# An antibody against the flagellar chaperone FliS, mutation by mutation

At the center of this site stood an arginine, reaching out from a helix into the light chain of an antibody. It belonged to our target, the flagellar export chaperone FliS from Sporosarcina, and the binder was an Fv of 223 residues. Every structure and every binding outcome described here was computed rather than measured.

The target sequence was: MITVKQAATAYRKMNATSLPPLTAVCQALAAIDEKLDEAHHYLEQSDEQWRDGLLKAQQLIFELMAMTNATSIEGERLLTLYIYANQTLVTSSLKADASGILEVQSIVRSLHADWQHAQKKQVLTPYI

The starting design was: VH: QVQLQESGPGLVKPSETLSLTCTVSGFSVSDYSWHWVRQAPGKGLEWLGVIARNGDTYYNTPFTSRLTISVDTSKNQFSLKLSSVTAADTAVYYCARMDRSPFDHWGQGTLVTVSS VL: EIVLTQSPDFQSVTPKEKVTITCRASQSVFYLLHWYQQKPDQSPKLLIKHANKLESGIPSRFSGSGSGTDFTLTINSLEAEDAATYYCQQSLKSPETFGQGTKLEIK

Predicted structure:
């Protein structure tokens, strides 16, 4: 018979390999939004610090991608959006392009809202 | 060369179960998510449901009580069963593959007529 | 459920003219909007994936644009073989949904 502690441990392992804990994903999405907002602000002022903001946002996106299991419908969609977001930021960095930054910020904000909603209802797998 | 081919009876009586099979060649059925889409004569495309790589299914709301999608890895096939059919279920039924969002491969479609 | 509304439902067009078809989503689907062509008695055929990426083997007269909620399919110089019904489809959320279709006929 599996104890409650053993079941909780197995459950956390499953989340680490399938979908990350809701809190960690929400925090990463919020941090990406913050870095993109700073980068957009600096780019409008022609301040090269915007490049640092994009790099930090991409690092957080890579962490989200590494946590995503694409064998489920939800995981496949998340991974597709993360890949697109990263590619868009690469293009924005090469072209100094504000429109790409804003597009990725919109994606991140929508995902953050979905994950916050799931967190409040305590669902394990946010539905996108 | 990837091909999807629907098979099954073209005529089904009302209240019975519509059963179709999609045979996949060129790829393993285990490597993708597989969808069923139908089109009533003269009408638009209607998504029915999906079976994911992990075996999870999702059915469009009108069909949740009547639809079953399954996979048979040994035959490289996936199947549709739609119970309690009526004339409203008369349509061309397509199987389709989703590859990173769009439906990039479709079967040729098979017409199923529901008639007494 | 995400509703896709196409415009127009039907269009009769002259060869060589530019044709635009629009698709509006009831909520943002970002770039996860795809376009299909369906000729009579044939399966749908993918034209444009991810809003603006032309599928391999599709003529360059087809292009797609838009993001979020408003999308456009453009045929820059219509040919007779382009007479078909066109559908948009979103892949952001299940259930997957299609627009109601736009039928193009040649004058």
């Amino acid at each position: 018979m599996i104890t409650v502690k053993q079941a909780a441990t197995a459950y956390r392992k499953m989340n680490a390999t399938s979908l990350p804990p809701l809190t960690a994903v929400c925090q990463a999405l919020a941090a990406i939004d913050e870095k993109l907002d700073e980068a957009h602000h600096y780019l409008e002022q022609s301040d090269e610090q915007w490049r640092d903001g994009l790099l930090k946002a991409q690092q957080l996106i890579f962490e989200l991608m590494a946590m995503t299991n694409a064998t489920s419908i939800e995981g496949e969609r998340l991974l597709t959006l993360y890949i697109y977001a990263n590619q868009t930021l690469v293009t924005s960095s090469l072209k100094a392009d504000a429109s790409g930054i804003l597009e990725v910020q919109s994606i991140v904000r929508s995902l953050h809202a979905d994950w916050q909603h799931a967190q409040k209802k305590q669902v394990l797998t946010p539905y996108i | 060369q990837v091909q999807l081919q629907e098979s099954g009876p073209g005529l089904v009586k009302p209240s019975e179960t519509l059963s179709l099979t999609c045979t996949v060649s060129g790829f393993s059925v285990s490597d993708y998510s597989w969808h069923w889409v139908r089109q009533a004569p003269g009408k638009g495309l209607e998504w029915l449901g999906v079976i994911a790589r992990n075996g999870d299914t999702y059915y469009n709301t009108p069909f949740t009580s009547r639809l079953t999608i399954s996979v048979d890895t040994s035959k490289n096939q996936f199947s549709l069963k739609l119970s309690s059919v009526t004339a409203a279920d008369t349509a061309v039924y397509y199987c389709a593959r989703m590859d990173r969002s769009p439906f990039d491969h479709w079967g040729q479609g098979t017409l199923v007529t529901v008639s007494s | 459920e995400i509703v896709l509304t196409q415009s127009p439902d039907f269009q009769s067009v002259t060869p060589k003219e530019k044709v635009t078809i629009t698709c509006r989503a009831s909520q943002s689907v970002f770039y996860l909007l795809h376009w299909y062509q369906q000729k009579p008695d044939q399966s749908p055929k993918l034209l444009i994936k991810h809003a603006n990426k032309l599928e391999s083997g599709i003529p360059s007269r087809f292009s797609g644009s838009g993001s979020g909620t408003d999308f456009t399919l453009t045929i820059n110089s219509l040919e007779a073989e382009d007479a078909a019904t066109y559908y948009c489809q979103q892949s952001l959320k299940s259930p997957e949904t299609f627009g109601q279709g736009t039928k193009l006929e040649i004058k």

I will mark the binder's heavy-chain residues with H: and its light-chain residues with L:, and leave target residues without a prefix. Numbering is sequential along each chain.

In the starting model, that arginine, R77, formed a salt bridge with L:E96 and hydrogen bonds with L:S94 and the backbone of L:L92. On one side, CDR-H2 met I73 and the target loop from A70 to S72. On the other, CDR-L1 lay against a helical surface that included L81, Y84 and I107. Each variant was made from the best design so far, which I will call the template, and compared with it.

## CDR-H2 and the target loop

We begin with H:R53Q/L:K93V. In the template, H:R53 hydrogen-bonded to the backbone of A70 and rested against T71, while L:K93 only grazed R77, D114 and Y127. Carrying both mutations, the antibody was predicted to bind less readily. Neither new residue could be placed with confidence. Removing positive charge may have mattered, but the two mutations could not be judged separately, and the template stayed.

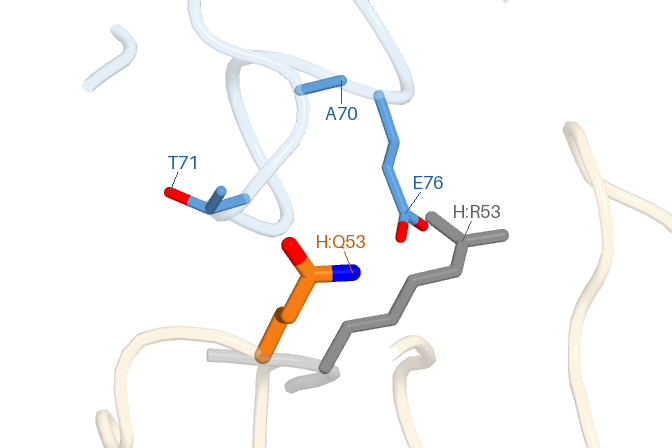
H:R53Q is shown near target A70, T71 and E76, with the old side chain in gray, the new one in orange and the target's residues in blue. The close-ups each come from a single predicted structure, whose polar contacts are dashed; some don't hold up in repeat predictions, and the text doesn't count them.

Next door, H:N54L replaced an asparagine that lay against T71 and S72 and shared a backbone-to-backbone hydrogen bond with T71. The prediction marked this mutation as strongly affinity-reducing, and it was set aside. No reliable pose emerged, so I can only infer that a branched, greasy side chain was a poor match for this polar loop.

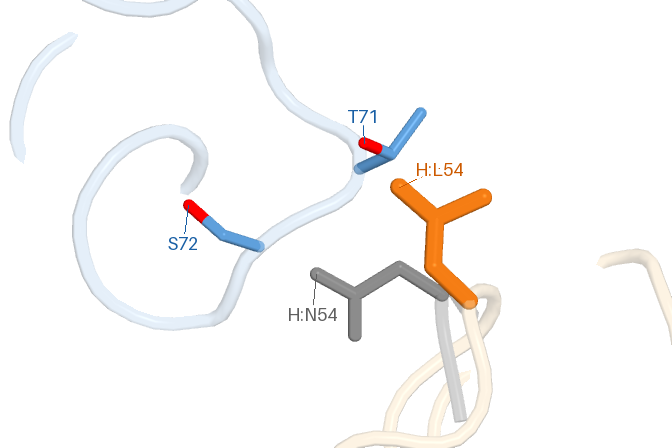
H:N54L is shown beside target T71 and S72, with the variant overlaid on the template's pose.

## The light chain and the helical face

Across the site, L:Y31N changed a tyrosine that leaned on Y84 and hydrogen-bonded to the backbone of T80. With this mutation, predicted binding improved, and the variant became the template. The asparagine kept the Y84 contact without the hydrogen bond, and neighboring L:F30 now reached L81. Perhaps a smaller residue let the loop settle more comfortably on the helix, which would have been worth more than the bond it gave up.

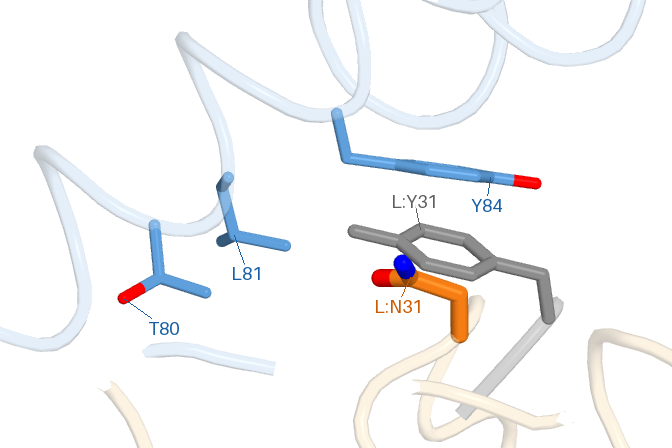
L:Y31N is shown with target T80, L81 and Y84.

L:N31D then exchanged that asparagine, sitting against Y84, for its acidic counterpart. All told, this variant was expected to bind more weakly, so asparagine remained. The aspartate still touched Y84, although over in the heavy chain H:Y58 lost its contact with I73. Since the two side chains are nearly the same shape, the negative charge was the likely problem: a carboxylate is costly to shield from water without a partner.

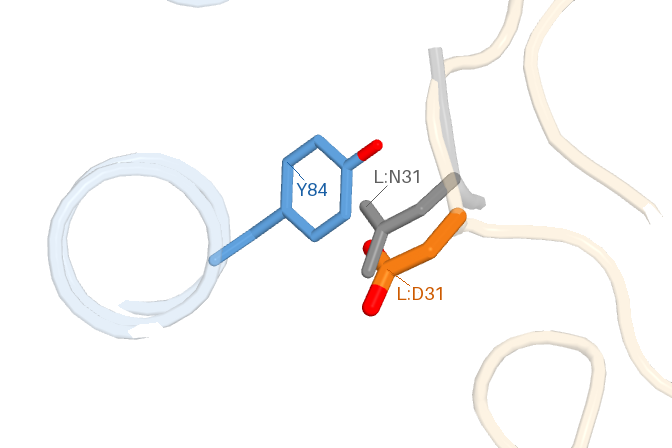
L:N31D is shown beside target Y84.

L:L32W/L:H50F altered a leucine that nestled against T80 and L81, along with a CDR-L2 histidine that just brushed T80. The antibody was now predicted to bind far less readily, and neither mutation was kept. The model offered no trustworthy placement for the new residues. Tryptophan may have been too bulky for the space the leucine filled, though the phenylalanine could also have contributed.

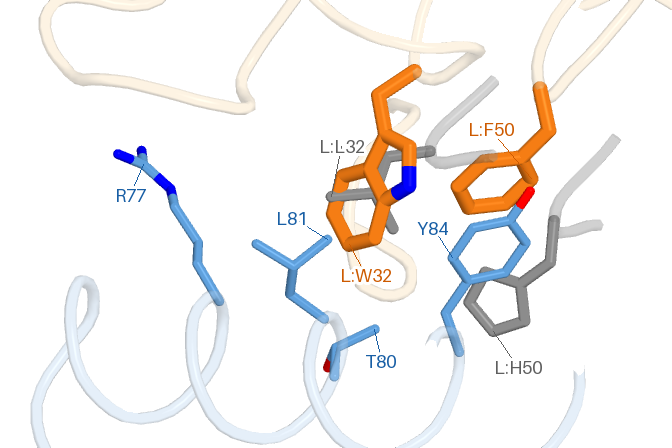
L:L32W/L:H50F is shown with target R77, T80, L81 and Y84.

L:F30Y added a hydroxyl to the ring that lay on L81 and I107. The computed verdict was reduced affinity, and the template was unchanged. Yet the tyrosine kept those contacts and even gained a hydrogen bond to S110, so the contacts did not explain the result. One possibility was that the new bond failed to repay the cost of taking the hydroxyl out of water.

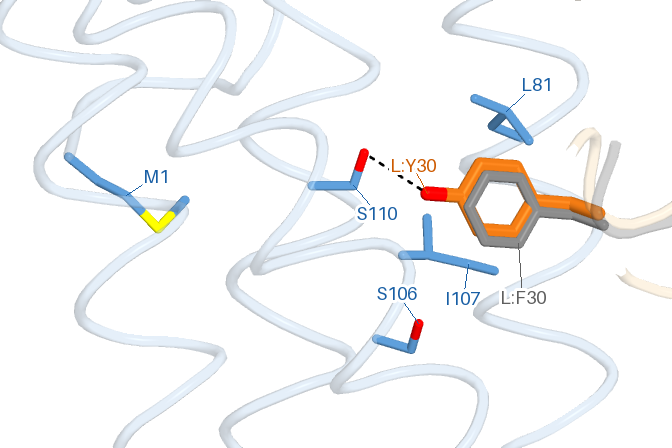
L:F30Y is shown with target residues including L81, I107 and S110.

## The two flanks of the site

Back in CDR-H2, H:N54D put a charge on the residue that touched T71 and bonded to it backbone to backbone. With this mutation, predicted binding held about steady, and the template kept its asparagine. The aspartate preserved the same contacts with T71, while H:Y58 lost a hydrogen bond to E74. Set beside the leucine result, this suggested that a compact, polar side chain mattered more here than neutrality.

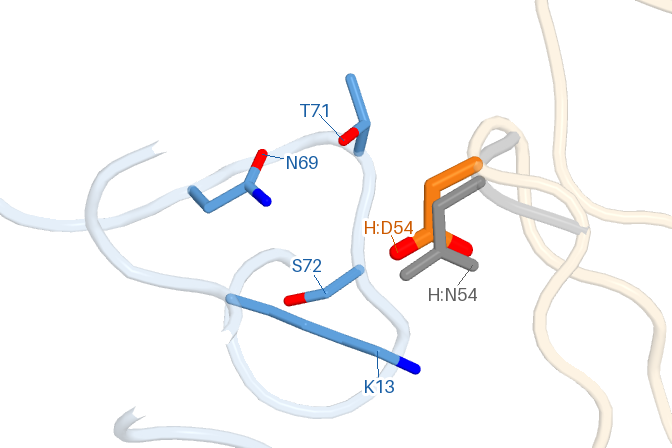
H:N54D is shown with target K13, N69, T71 and S72.

H:R53K/L:F30H changed both flanks at once. H:R53 had rested on T71 and hydrogen-bonded to the backbones of A70 and T71, and L:F30 had covered L81 and I107. Taken together, the pair was predicted to bind more strongly, and both mutations joined L:Y31N in the template. The lysine gave up the A70 bond, kept the T71 contacts and formed a salt bridge with E76. The histidine covered the same residues as the phenylalanine had. The salt bridge was an appealing explanation, but neither mutation was tried alone, so the credit belonged to the pair.

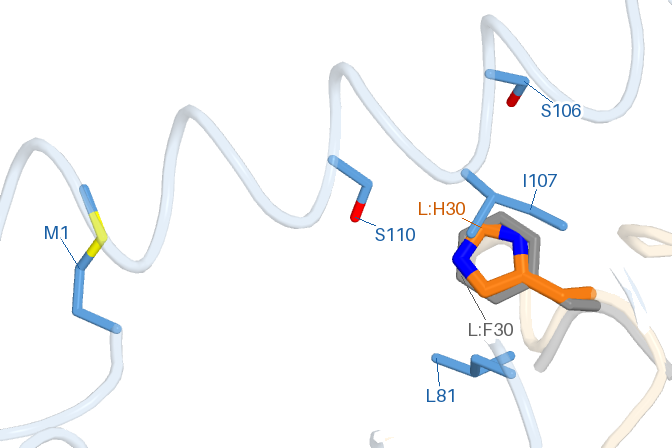
L:F30H is shown with target residues including L81, S106, I107 and S110.

## CDR-L3 and CDR-L1

L:S91W/L:K93Y brought two aromatic residues into CDR-L3. In this template, the backbone of L:S91 hydrogen-bonded to R77, and L:K93 formed a salt bridge with D114. So modified, the antibody was expected to bind less readily, and the pair was dropped. The tryptophan retained the backbone bond and pressed against I73 and R77, while the tyrosine touched M1 and hydrogen-bonded to D114. The added packing may not have made up for the lost charge pair, or the large rings may have crowded the loop.

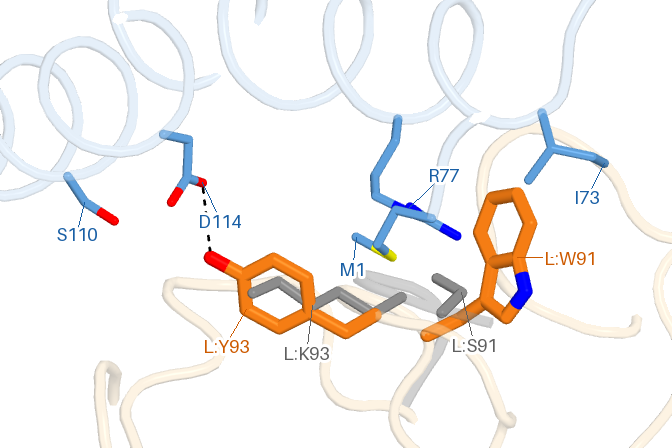
L:S91W/L:K93Y is shown with target residues including M1, I73, R77 and D114.

L:N31V returned to the asparagine beside Y84. The prediction classed it as affinity-reducing, and asparagine stayed. Valine also met Y84, and L:K93 picked up a contact with Y127, so no missing contact accounted for the loss. Considering tyrosine, aspartate and valine together, my reading is that this position preferred a side chain that was small, polar and uncharged.

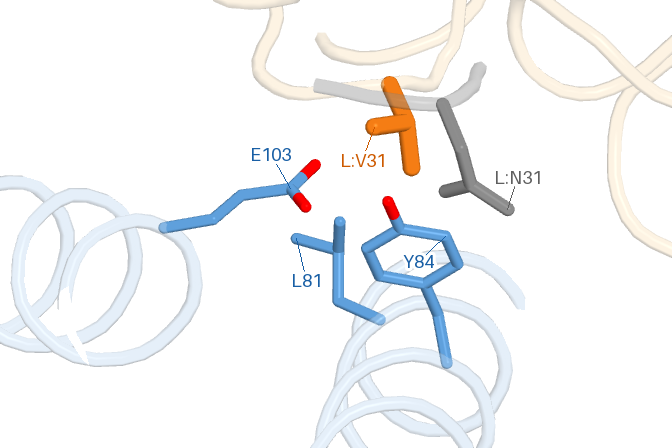
L:N31V is shown with target L81, Y84 and E103.

## Around the acidic residues E76 and D114

H:K53T shortened the lysine that paired with E76, lay against T71 and bonded to the T71 backbone. With threonine there, modelled binding weakened, so the lysine was retained. The T71 contacts survived, but the salt bridge was gone. As a single mutation, this gave more direct support to the idea that a long, positive side chain was useful at this position.

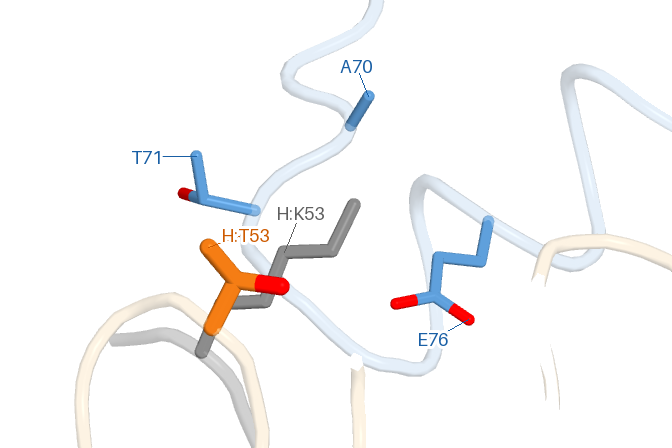
H:K53T is shown with target A70, T71 and E76.

L:K93A trimmed the light-chain lysine that paired with D114. Overall, this variant was predicted to bind more weakly, and the template stood. The alanine made only a glancing contact with R77 and none with D114, which made the lost salt bridge the likely cause. That also fitted the two double mutants that had removed this lysine, without clearing their other mutations.

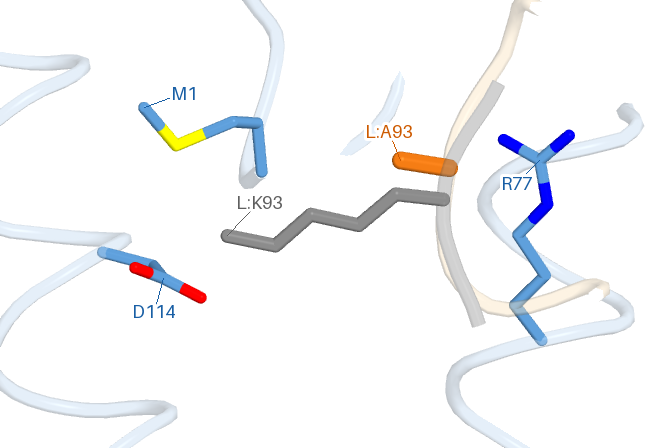
L:K93A is shown with target M1, R77 and D114.

## Along the helices with CDR-L1 and CDR-H3

L:H30L put an aliphatic side chain in place of the histidine lying on L81 and I107. The antibody was now predicted to bind far less readily, and histidine was kept. Leucine touched the same hydrophobic residues, so the contacts alone did not explain so large a drop. I suspect shape mattered: a flat ring may have fitted where a branched chain did not, although tyrosine had shown that rings were not interchangeable.

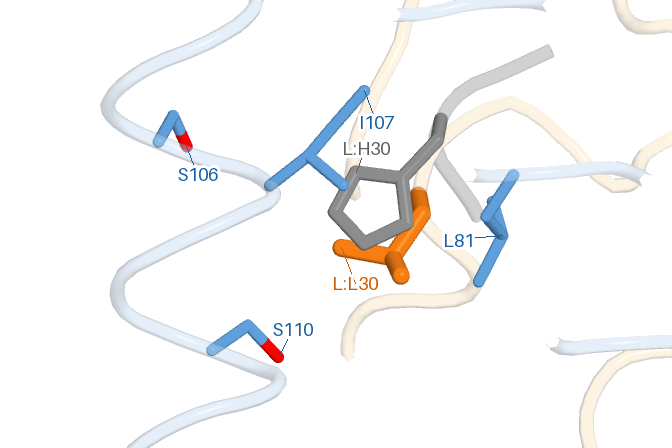
L:H30L is shown with target L81, S106, I107 and S110.

In CDR-H3, H:S101L replaced a serine that scarcely reached T80. The computed verdict was enhanced affinity, and this variant became the template. The leucine lay across E76, R77 and T80, and H:N54 regained its contact with S72. Those helix residues are polar, but their side chains also offer nonpolar carbon surfaces. The leucine probably used these, filling a space the serine had left open.

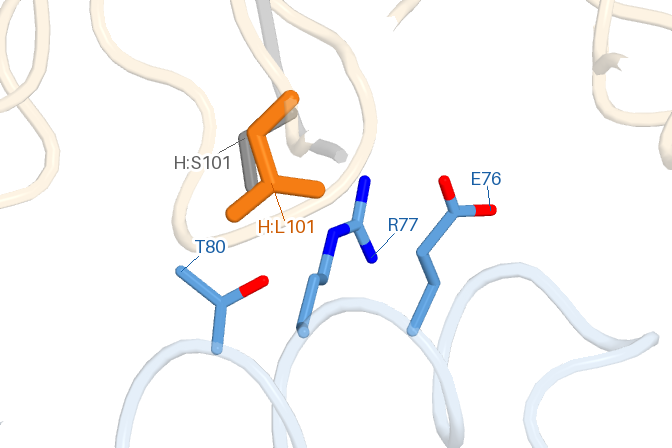
H:S101L is shown with target E76, R77 and T80.

## The whole interface

The best design overall carried H:R53K/H:S101L/L:F30H/L:Y31N. It ranked far above the start in predicted binding, and its interface was modelled with confidence.

Its sequence was: VH: QVQLQESGPGLVKPSETLSLTCTVSGFSVSDYSWHWVRQAPGKGLEWLGVIAKNGDTYYNTPFTSRLTISVDTSKNQFSLKLSSVTAADTAVYYCARMDRLPFDHWGQGTLVTVSS VL: EIVLTQSPDFQSVTPKEKVTITCRASQSVHNLLHWYQQKPDQSPKLLIKHANKLESGIPSRFSGSGSGTDFTLTINSLEAEDAATYYCQQSLKSPETFGQGTKLEIK

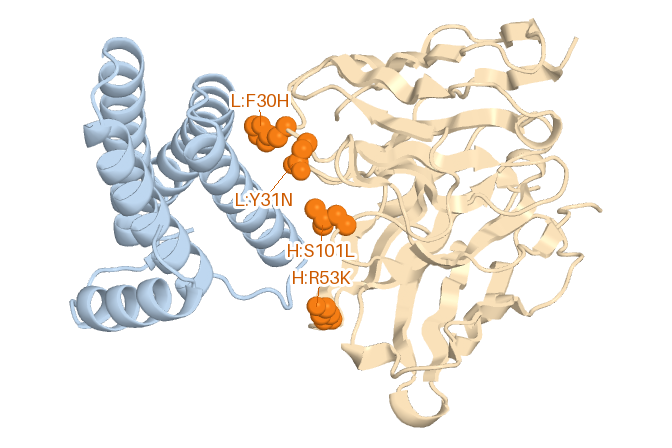
The whole final complex is shown with the target in pale blue, the binder in pale orange and the side chains that differ from the start as orange spheres.

So what did this target want from a binder? In the best model, R77 was held by the salt bridge from L:E96 and by hydrogen bonds from L:S94 and the backbones of L:S91 and L:L92. I73 was surrounded by H:V50, H:A52, H:Y58 and H:M98, with H:Y58 also bonding to E74. Most of these positions were never varied, so their importance was inferred from structure alone. Beside them, the predictions favored leucine over serine at H:101, against the helix bearing R77.

At the target loop, the predictions favored a compact polar residue at H:54, either asparagine or aspartate. They also favored lysines at H:53 and L:93, within reach of E76 and D114. Those salt bridges appeared in the preceding template but were not evident in the final model, so I would treat them as plausible rather than fixed. On the helical face, the preferred combination was a histidine ring at L:30, a small neutral amide at L:31 and the original leucine at L:32.

The predictions argued most strongly against leucine at H:54 or L:30 and against the bulky L:L32W/L:H50F pair. They also disfavored tyrosine at L:30, tyrosine, aspartate or valine at L:31, and every variant that removed the positive charge from H:53 or L:93. An added contact did not by itself mean stronger predicted binding; the side chain's size, shape and charge also had to suit its position.